The site on this target, a 2Fe-2S iron-sulfur cluster binding domain-containing protein from Bacteroidota, mixes greasy side chains with charged ones across loops, strands and a short stretch of helix. The chemical problem is to cover the nonpolar surface while accommodating the charges beside it. All structures and outcomes here are computed predictions, not assay results.

Target: MSDVRVYVEEAPGQRRELEAPTDMGLSLMELLKANEYPIQATCGGMALCATCHVEVLAGPALPEPSEDEWAMLDTLPVLHETSRLSCQIRLTPRVDGLVVRLAEVA

Starting minibinder, 88 residues: SRERRRRIRRFIRLIIRAGDLILALTVIERGRDRRDKRFIIRVVAELASRRWLRRFARETRRQIRIARSRRLRFFYIFVLRNVLLYLQ

The predicted pose of the binder on its target:
């Protein structure tokens, strides 16, 4: 399986391309952490807190959030229509081209 | 496969550079089976400095003490035993 590409918008018009392995059972959160983005991940990716919050700016359609993800997203002080928990986005071929922005943790 | 092994090496190199000991444990845990997990541990041991690997063993011991389930405790013990083989 070839790697897919995910993009992180670090500032308006500035996107960093990350190569994402799709056969290691990893999530977007783990990719971001490995690339030294400031992801808190207090719950270790179990959708028990919203510290891995990202905004999806562009890319392929993702599966809808589970009830657990929605419940945690609802705890956010600022929730966007595009808000997701990065720990709930699996690195599979269907995320190729995904563009995200890290959300502020408040 | 050979491609998967190369991707594992590349990703582990990133984790080691980041200094994220817990993430390394997570990647090992995501291995398909015990043989796959041993391979990932070998990659960590080959790419990390002895100092990094000692820190990794120490963190793994800490996880054994605080593990929330038997499954996790046995997993961390498995990791520790394999890591210690490289630290002799």
């Amino acid at each position: 399986m070839s790697d897919v590409r995910v993009y992180v918008e670090e500032a308006p018009g500035q996107r960093r391309e990350l190569e994402a392995p799709t056969d290691m059972g990893l999530s977007l959160m783990e990719l971001l952490k490995a690339n030294e983005y400031p992801i808190q991940a207090t719950c270790g990716g179990m959708a028990l807190c919203a510290t891995c919050h990202v905004e999806v700016l562009a890319g392929p359609a993702l599966p809808e959030p589970s009830e657990d993800e929605w419940a945690m997203l609802d705890t956010l002080p600022v929730l966007h229509e595009t808000s997701r928990l990065s720990c709930q986005i699996r690195l599979t071929p269907r995320v190729d081209g995904l563009v995200v922005r890290l959300a502020e943790v408040a | 496969s050979r491609e998967r092994r190369r991707r594992i090496r590349r990703f582990i190199r990133l984790i080691i550079r980041a200094g994220d000991l817990i993430l390394a444990l997570t990647v090992i845990e995501r291995g398909r089976d015990r043989r796959d997990k041993r391979f990932i541990i070998r990659v960590v041991a080959e790419l990390a400095s002895r100092r990094w690997l000692r820190r990794f063993a120490r963190e793994t011991r800490r996880q054994i003490r605080i593990a929330r389930s038997r499954r996790l405790r046995f997993f961390y013990i498995f990791v520790l035993r394999n890591v210690l083989l490289y630290l002799q």

In the starting model, the binder's first helix sets F11 against target P21, M24, L26, L31 and A34, while R4 and R7 reach target D23. From the second helix, L23 lies across target E30, K33 and A34.

## Round 1: positions 7, 18 and 30

For binding to the target, R7→E/A18→H/R30→V is predicted to be strongly detrimental. The variant cannot be placed reliably, so only the old contacts guide us: R7 pairs with target D3 and D23, R30 with target E30, and A18 rests against target E36. Removing both arginines and adding an acid near acids may be costly, but the effects cannot be separated.

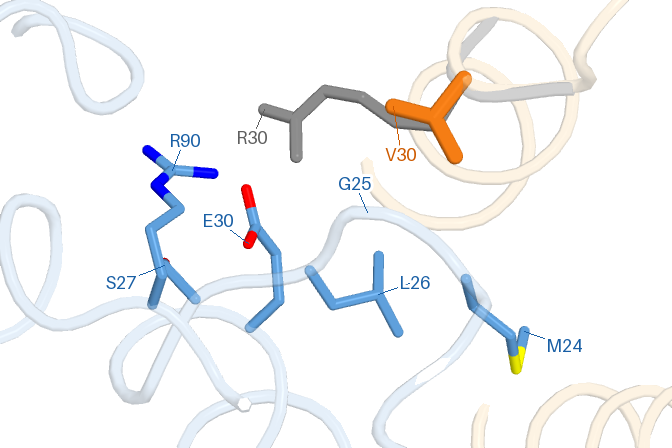
R30→V laid onto the earlier pose, with the old side chain gray, the new one orange, and target residues including G25, E30 and R90 blue. In every panel, a dashed line is a polar contact in that particular model; the discussion ignores those that don't recur across predictions.

## Round 2: positions 30, 40 and 55

Swap in R30→A/I40→Y/R55→E and the design ends up a stronger predicted binder than the start. R30 gives up a salt bridge to target E30 and a hydrogen bond to the target G25 backbone, but its unfavorable proximity to target R90 goes too, and alanine settles against G25. Y40 reaches target M24, where isoleucine made no lasting contact. Position 55 stays out of contact, and binder R4 gains a salt bridge to target D23. All three substitutions carry forward, with the credit unresolved.

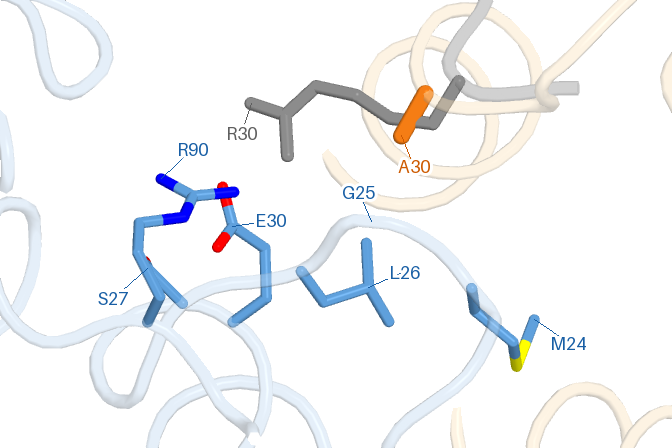
R30→A beside target G25, L26, E30 and R90.

## Round 3: position 26

With T26→S, predicted target binding is preserved. Threonine leans against target E30, whereas serine hydrogen-bonds to it. Binder V27, A30 and Y40 pick up contacts while A18 loses its packing against target E36. The exchange seems to come out even, and the substitution is not kept in this round.

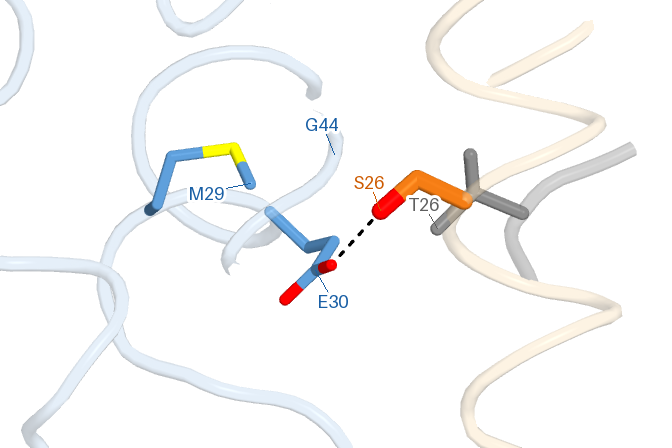
T26→S near target M29, E30 and G44.

## Round 4: positions 15, 26 and 76

The I15→V/T26→S/Y76→F variant, modelled in complex with the target, is seemingly a stronger binder and becomes the best design so far. S26 again hydrogen-bonds to target E30. Position 15 only grazes target A34 before and after, and position 76 has no stable contact either way. Binder I12, V27 and A30 gain packing against target M24, E30 and L26 respectively, while A18 eases off target E36. Since serine alone is neutral, the other substitutions probably contribute, perhaps by adjusting how the helices sit.

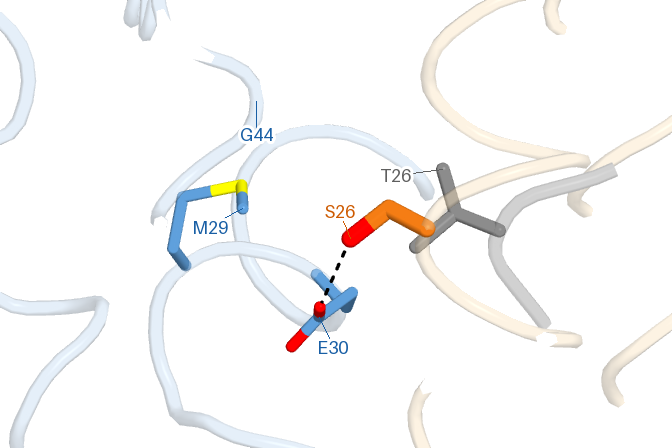
T26→S with target M29, E30 and G44.

## Round 5: positions 4, 7 and 30

The R4→E/R7→Y/A30→N variant is predicted to bind far less avidly than the best design so far, and is dropped. No dependable pose emerges. Both arginines formed salt bridges with target D23, which a glutamate might repel, and asparagine may fit poorly where alanine met target G25 and L26.

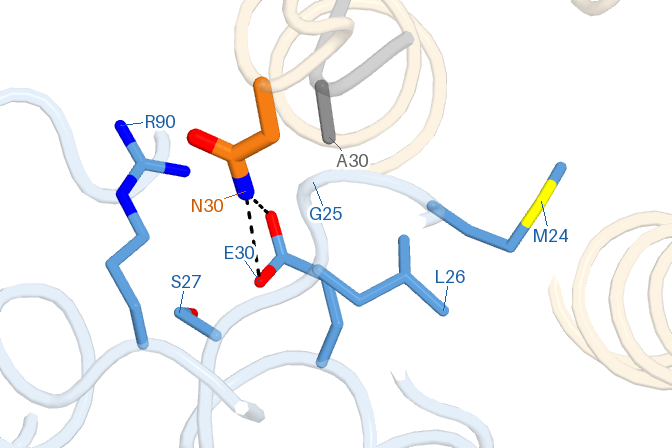
A30→N beside target G25, L26 and E30.

## Round 6: positions 20, 40 and 72

When introduced into this binder, D20→S/Y40→F/L72→F severely impairs predicted binding and is not kept. Serine only brushes target K33, where aspartate formed a salt bridge. F40 still covers target M24 but lacks the hydroxyl that bonded to its backbone. F72 makes fuller contact with target M46 than leucine did, so the lost polar interactions are the likelier cause.

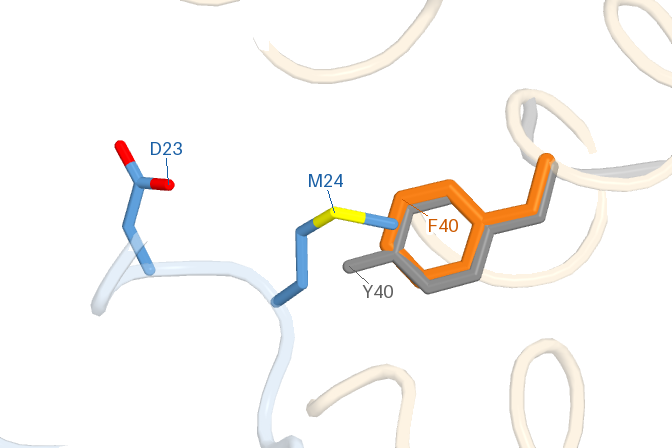
Y40→F next to target D23 and M24.

## Round 7: position 11

For target binding, F11→V is computed to be detrimental. Valine keeps target P21 and M24 but no longer reaches L26, L31 or A34, and binder I12 loses target M24. New contacts from binder E29 to target M46 and binder R32 to target D23 apparently cannot replace a ring that spans the hydrophobic patch. Phenylalanine stays.

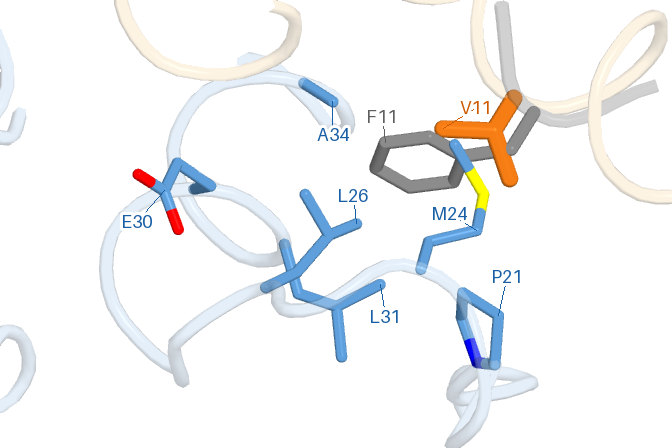
F11→V among target P21, M24, L26, L31 and A34.

## Round 8: positions 11, 18 and 68

Put in F11→V/A18→N/R68→Y and the design ends up a much weaker predicted binder, so it is set aside. Of the ring's target partners, V11 retains only M24, which binder I12 again loses. N18 bonds to the target K33 backbone, where alanine only skimmed the surface, and previously unengaged position 68 meets target A47. These peripheral gains do not seem to rescue the thinned core.

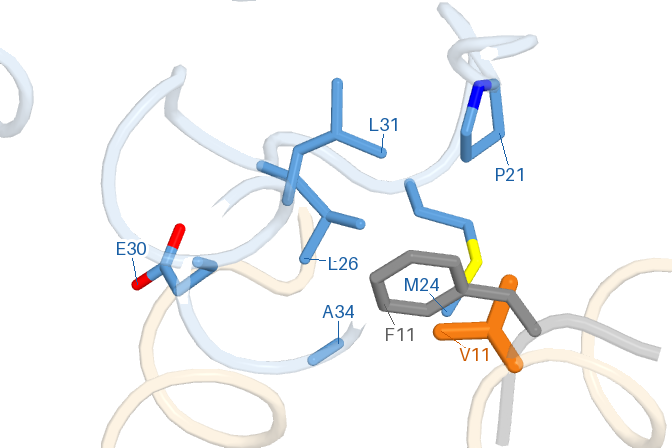
F11→V with target M24 and nearby P21, L26 and A34.

## Round 9: position 7

With R7→Q, modelled target binding is diminished, and arginine stays. Glutamine trades the salt bridges to target D3 and D23, and a bond to the target M1 backbone, for a hydrogen bond to target S2 and packing against S2 and P21. This particular exchange looks unfavorable, though it does not establish that the charge is required.

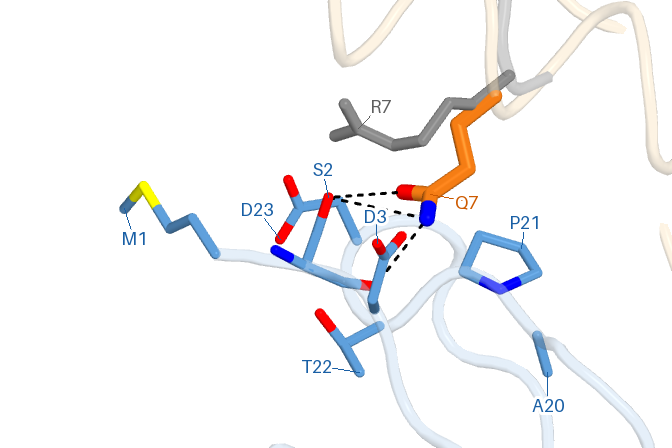
R7→Q near target S2, D3, P21 and D23.

## Round 10: positions 3, 7 and 30

Modelled with the target, E3→K/R7→E/A30→E is seemingly a far weaker binder and is discarded. Position 3 remains out of contact. E7 puts an acid near target D3, formerly a salt-bridge partner. The glutamate replacing binder A30 pairs with target R90 but also approaches the target's own E30. Binder R4 and Y40 lose their bonds to the target backbone, suggesting that repulsion disturbs the wider interface.

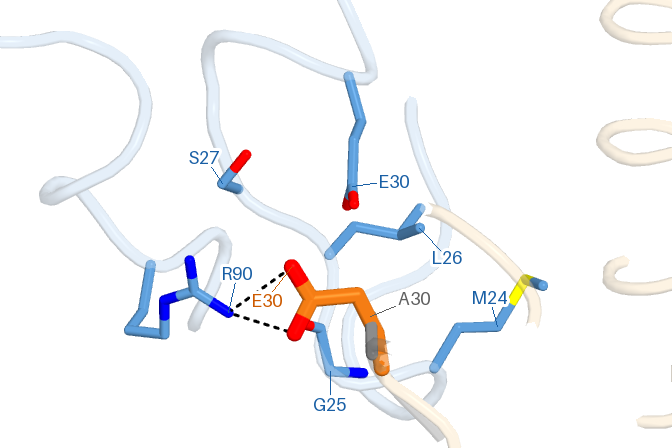
Binder A30→E near target G25, E30 and R90.

## Round 11: positions 10, 30 and 40

The R10→I/A30→V/Y40→F variant is expected to bind much less avidly than the best design so far, which stands. Its placement is uncertain. R10 had only glancing contact with target D3, so suspicion falls more on a branched valine crowding target G25 and L26, or on losing the tyrosine hydroxyl at target M24.

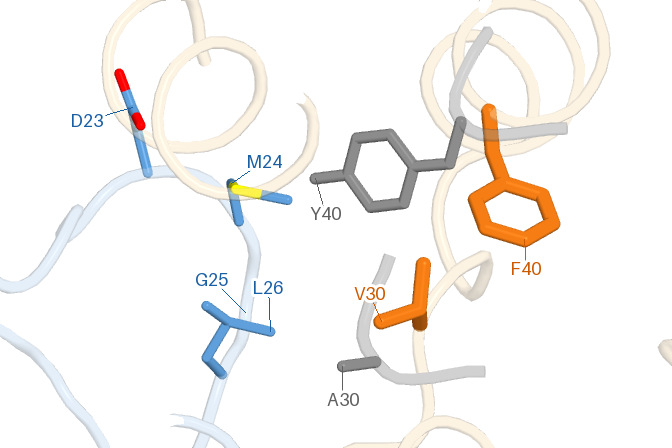
A30→V/Y40→F laid onto the earlier pose, with target D23, M24, G25 and L26.

## Round 12: positions 4, 7 and 23

Introducing R4→H/R7→Y/L23→R sharply impairs predicted binding, and none is retained. There is no trustworthy pose to inspect. The arginines facing target D23 are gone again, and replacing leucine may put a positive charge near target K33 while sacrificing nonpolar contact with target A34.

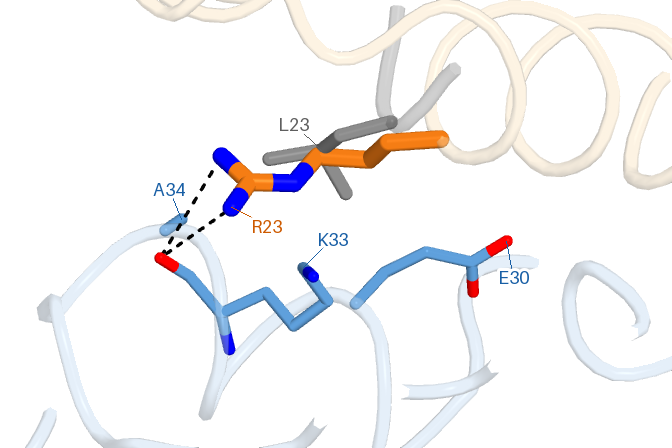
L23→R beside target E30, K33 and A34.

## Round 13: positions 8, 11 and 30

For binding to the target, I8→T/F11→M/A30→L is predicted to be highly detrimental and is rejected. Without a reliable complex, the reasons are inferred: threonine offers target M24 less nonpolar surface than isoleucine, methionine lacks the flat ring that covered the patch, and leucine may crowd target G25 and L26.

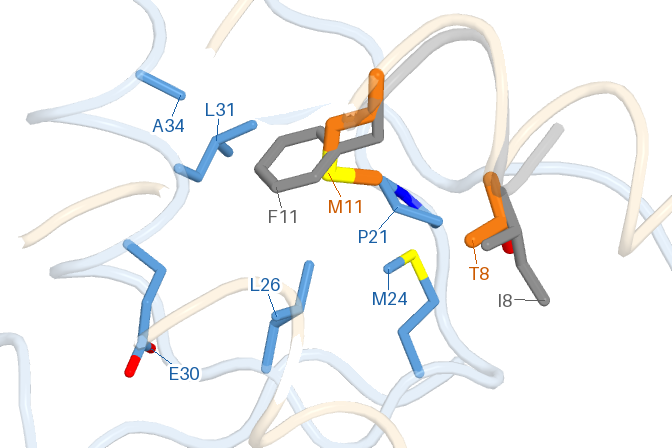
I8→T/F11→M laid onto the earlier pose, with target P21, M24, L26, L31 and A34.

## Round 14: positions 8, 14 and 30

Swap in I8→F/L14→M/A30→Y and the computed result is a much weaker binder, which is not kept. The model finds no convincing placement. L14 scarcely met target A34 and N35, so the likelier trouble is aromatic bulk where I8 and A30 already fit against target M24, G25 and L26.

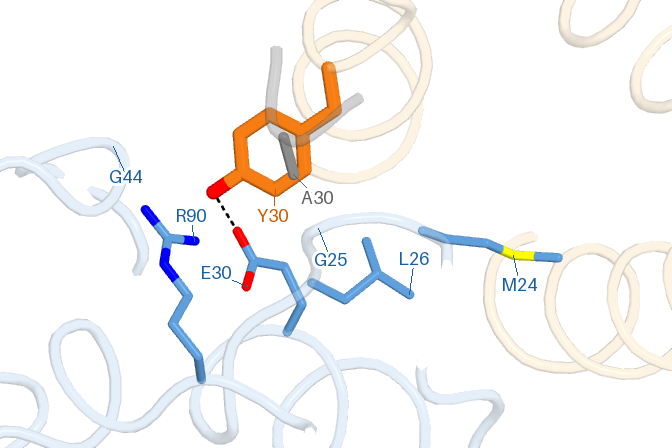
A30→Y near target M24, G25, L26 and R90.

## Round 15: position 7

With R7→T, predicted target binding is preserved, and the best design so far keeps its arginine. Threonine loses the salt bridges to target D3 and D23 and only grazes target D3 and P21, while binder E29 gains contact with target M46. Those bridges therefore appear dispensable. The contacts do not clearly explain why threonine is tolerated and glutamine is not.

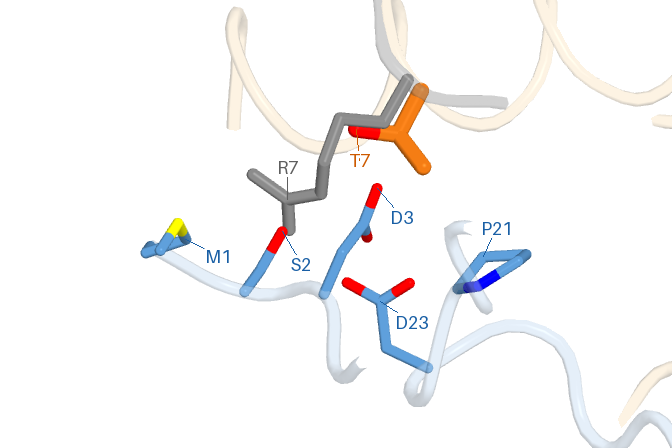
R7→T near target D3, P21 and D23.

## Round 16: position 66

The I66→L variant, modelled in complex with the target, is seemingly a stronger binder and is kept. Neither side chain makes steady target contact from this spot in the fourth helix. Binder R7 gains a hydrogen bond to target S2, but the contacts offer no direct explanation; a small shift in internal packing is possible.

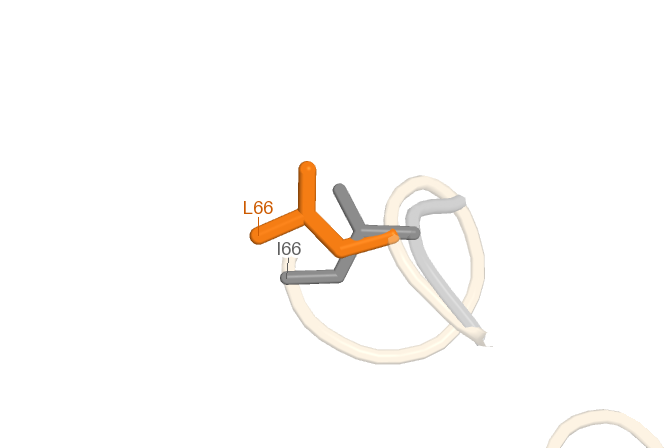
I66→L, with no target residue close enough to be drawn.

## The final design

The best design overall carries I15→V/T26→S/R30→A/I40→Y/R55→E/I66→L/Y76→F. It is predicted to bind far better than the start, with a confidently modelled interface.

Final sequence: SRERRRRIRRFIRLVIRAGDLILALSVIEAGRDRRDKRFYIRVVAELASRRWLREFARETRRQIRLARSRRLRFFFIFVLRNVLLYLQ

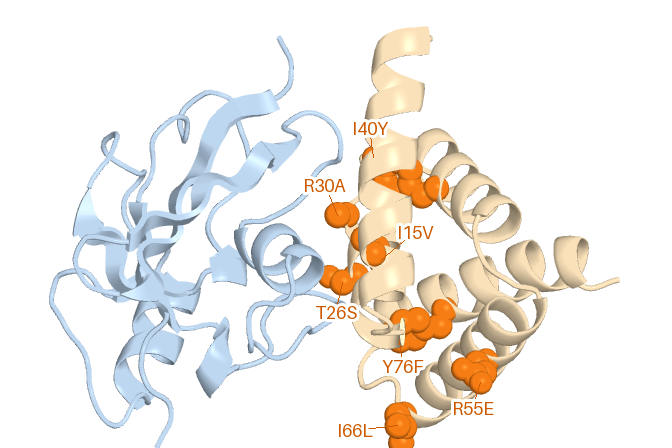
The final complex, with the target pale blue, the binder pale orange and side chains that differ from the start as orange spheres.

## What this target wants

The predictions favor a hydrophobic center built on binder F11, whose ring spans target P21, M24, L26, L31 and A34; valine there is a setback even alone. Aliphatic I8, I12, L23 and V27 surround it. Tyrosine at binder position 40 suits target M24 by offering both a ring and a hydrogen bond to its backbone. Alanine is favored at binder position 30, against target G25 and L26, although every change at positions 30 and 40 comes with other substitutions.

At the rim, the favored designs pair binder R4 with target D23, binder D20 with target K33, and a small hydroxyl side chain at binder position 26 with target E30. Binder position 7 accepts arginine or threonine better than glutamine. The final model also brings the second and fifth helices against the target loop from A41 to G44, though the value of those contacts is not isolated.

The predictions argue against shrinking the central ring, adding bulk beside target G25, placing acids near target D3, D23 or E30, and trading polar anchors for peripheral packing.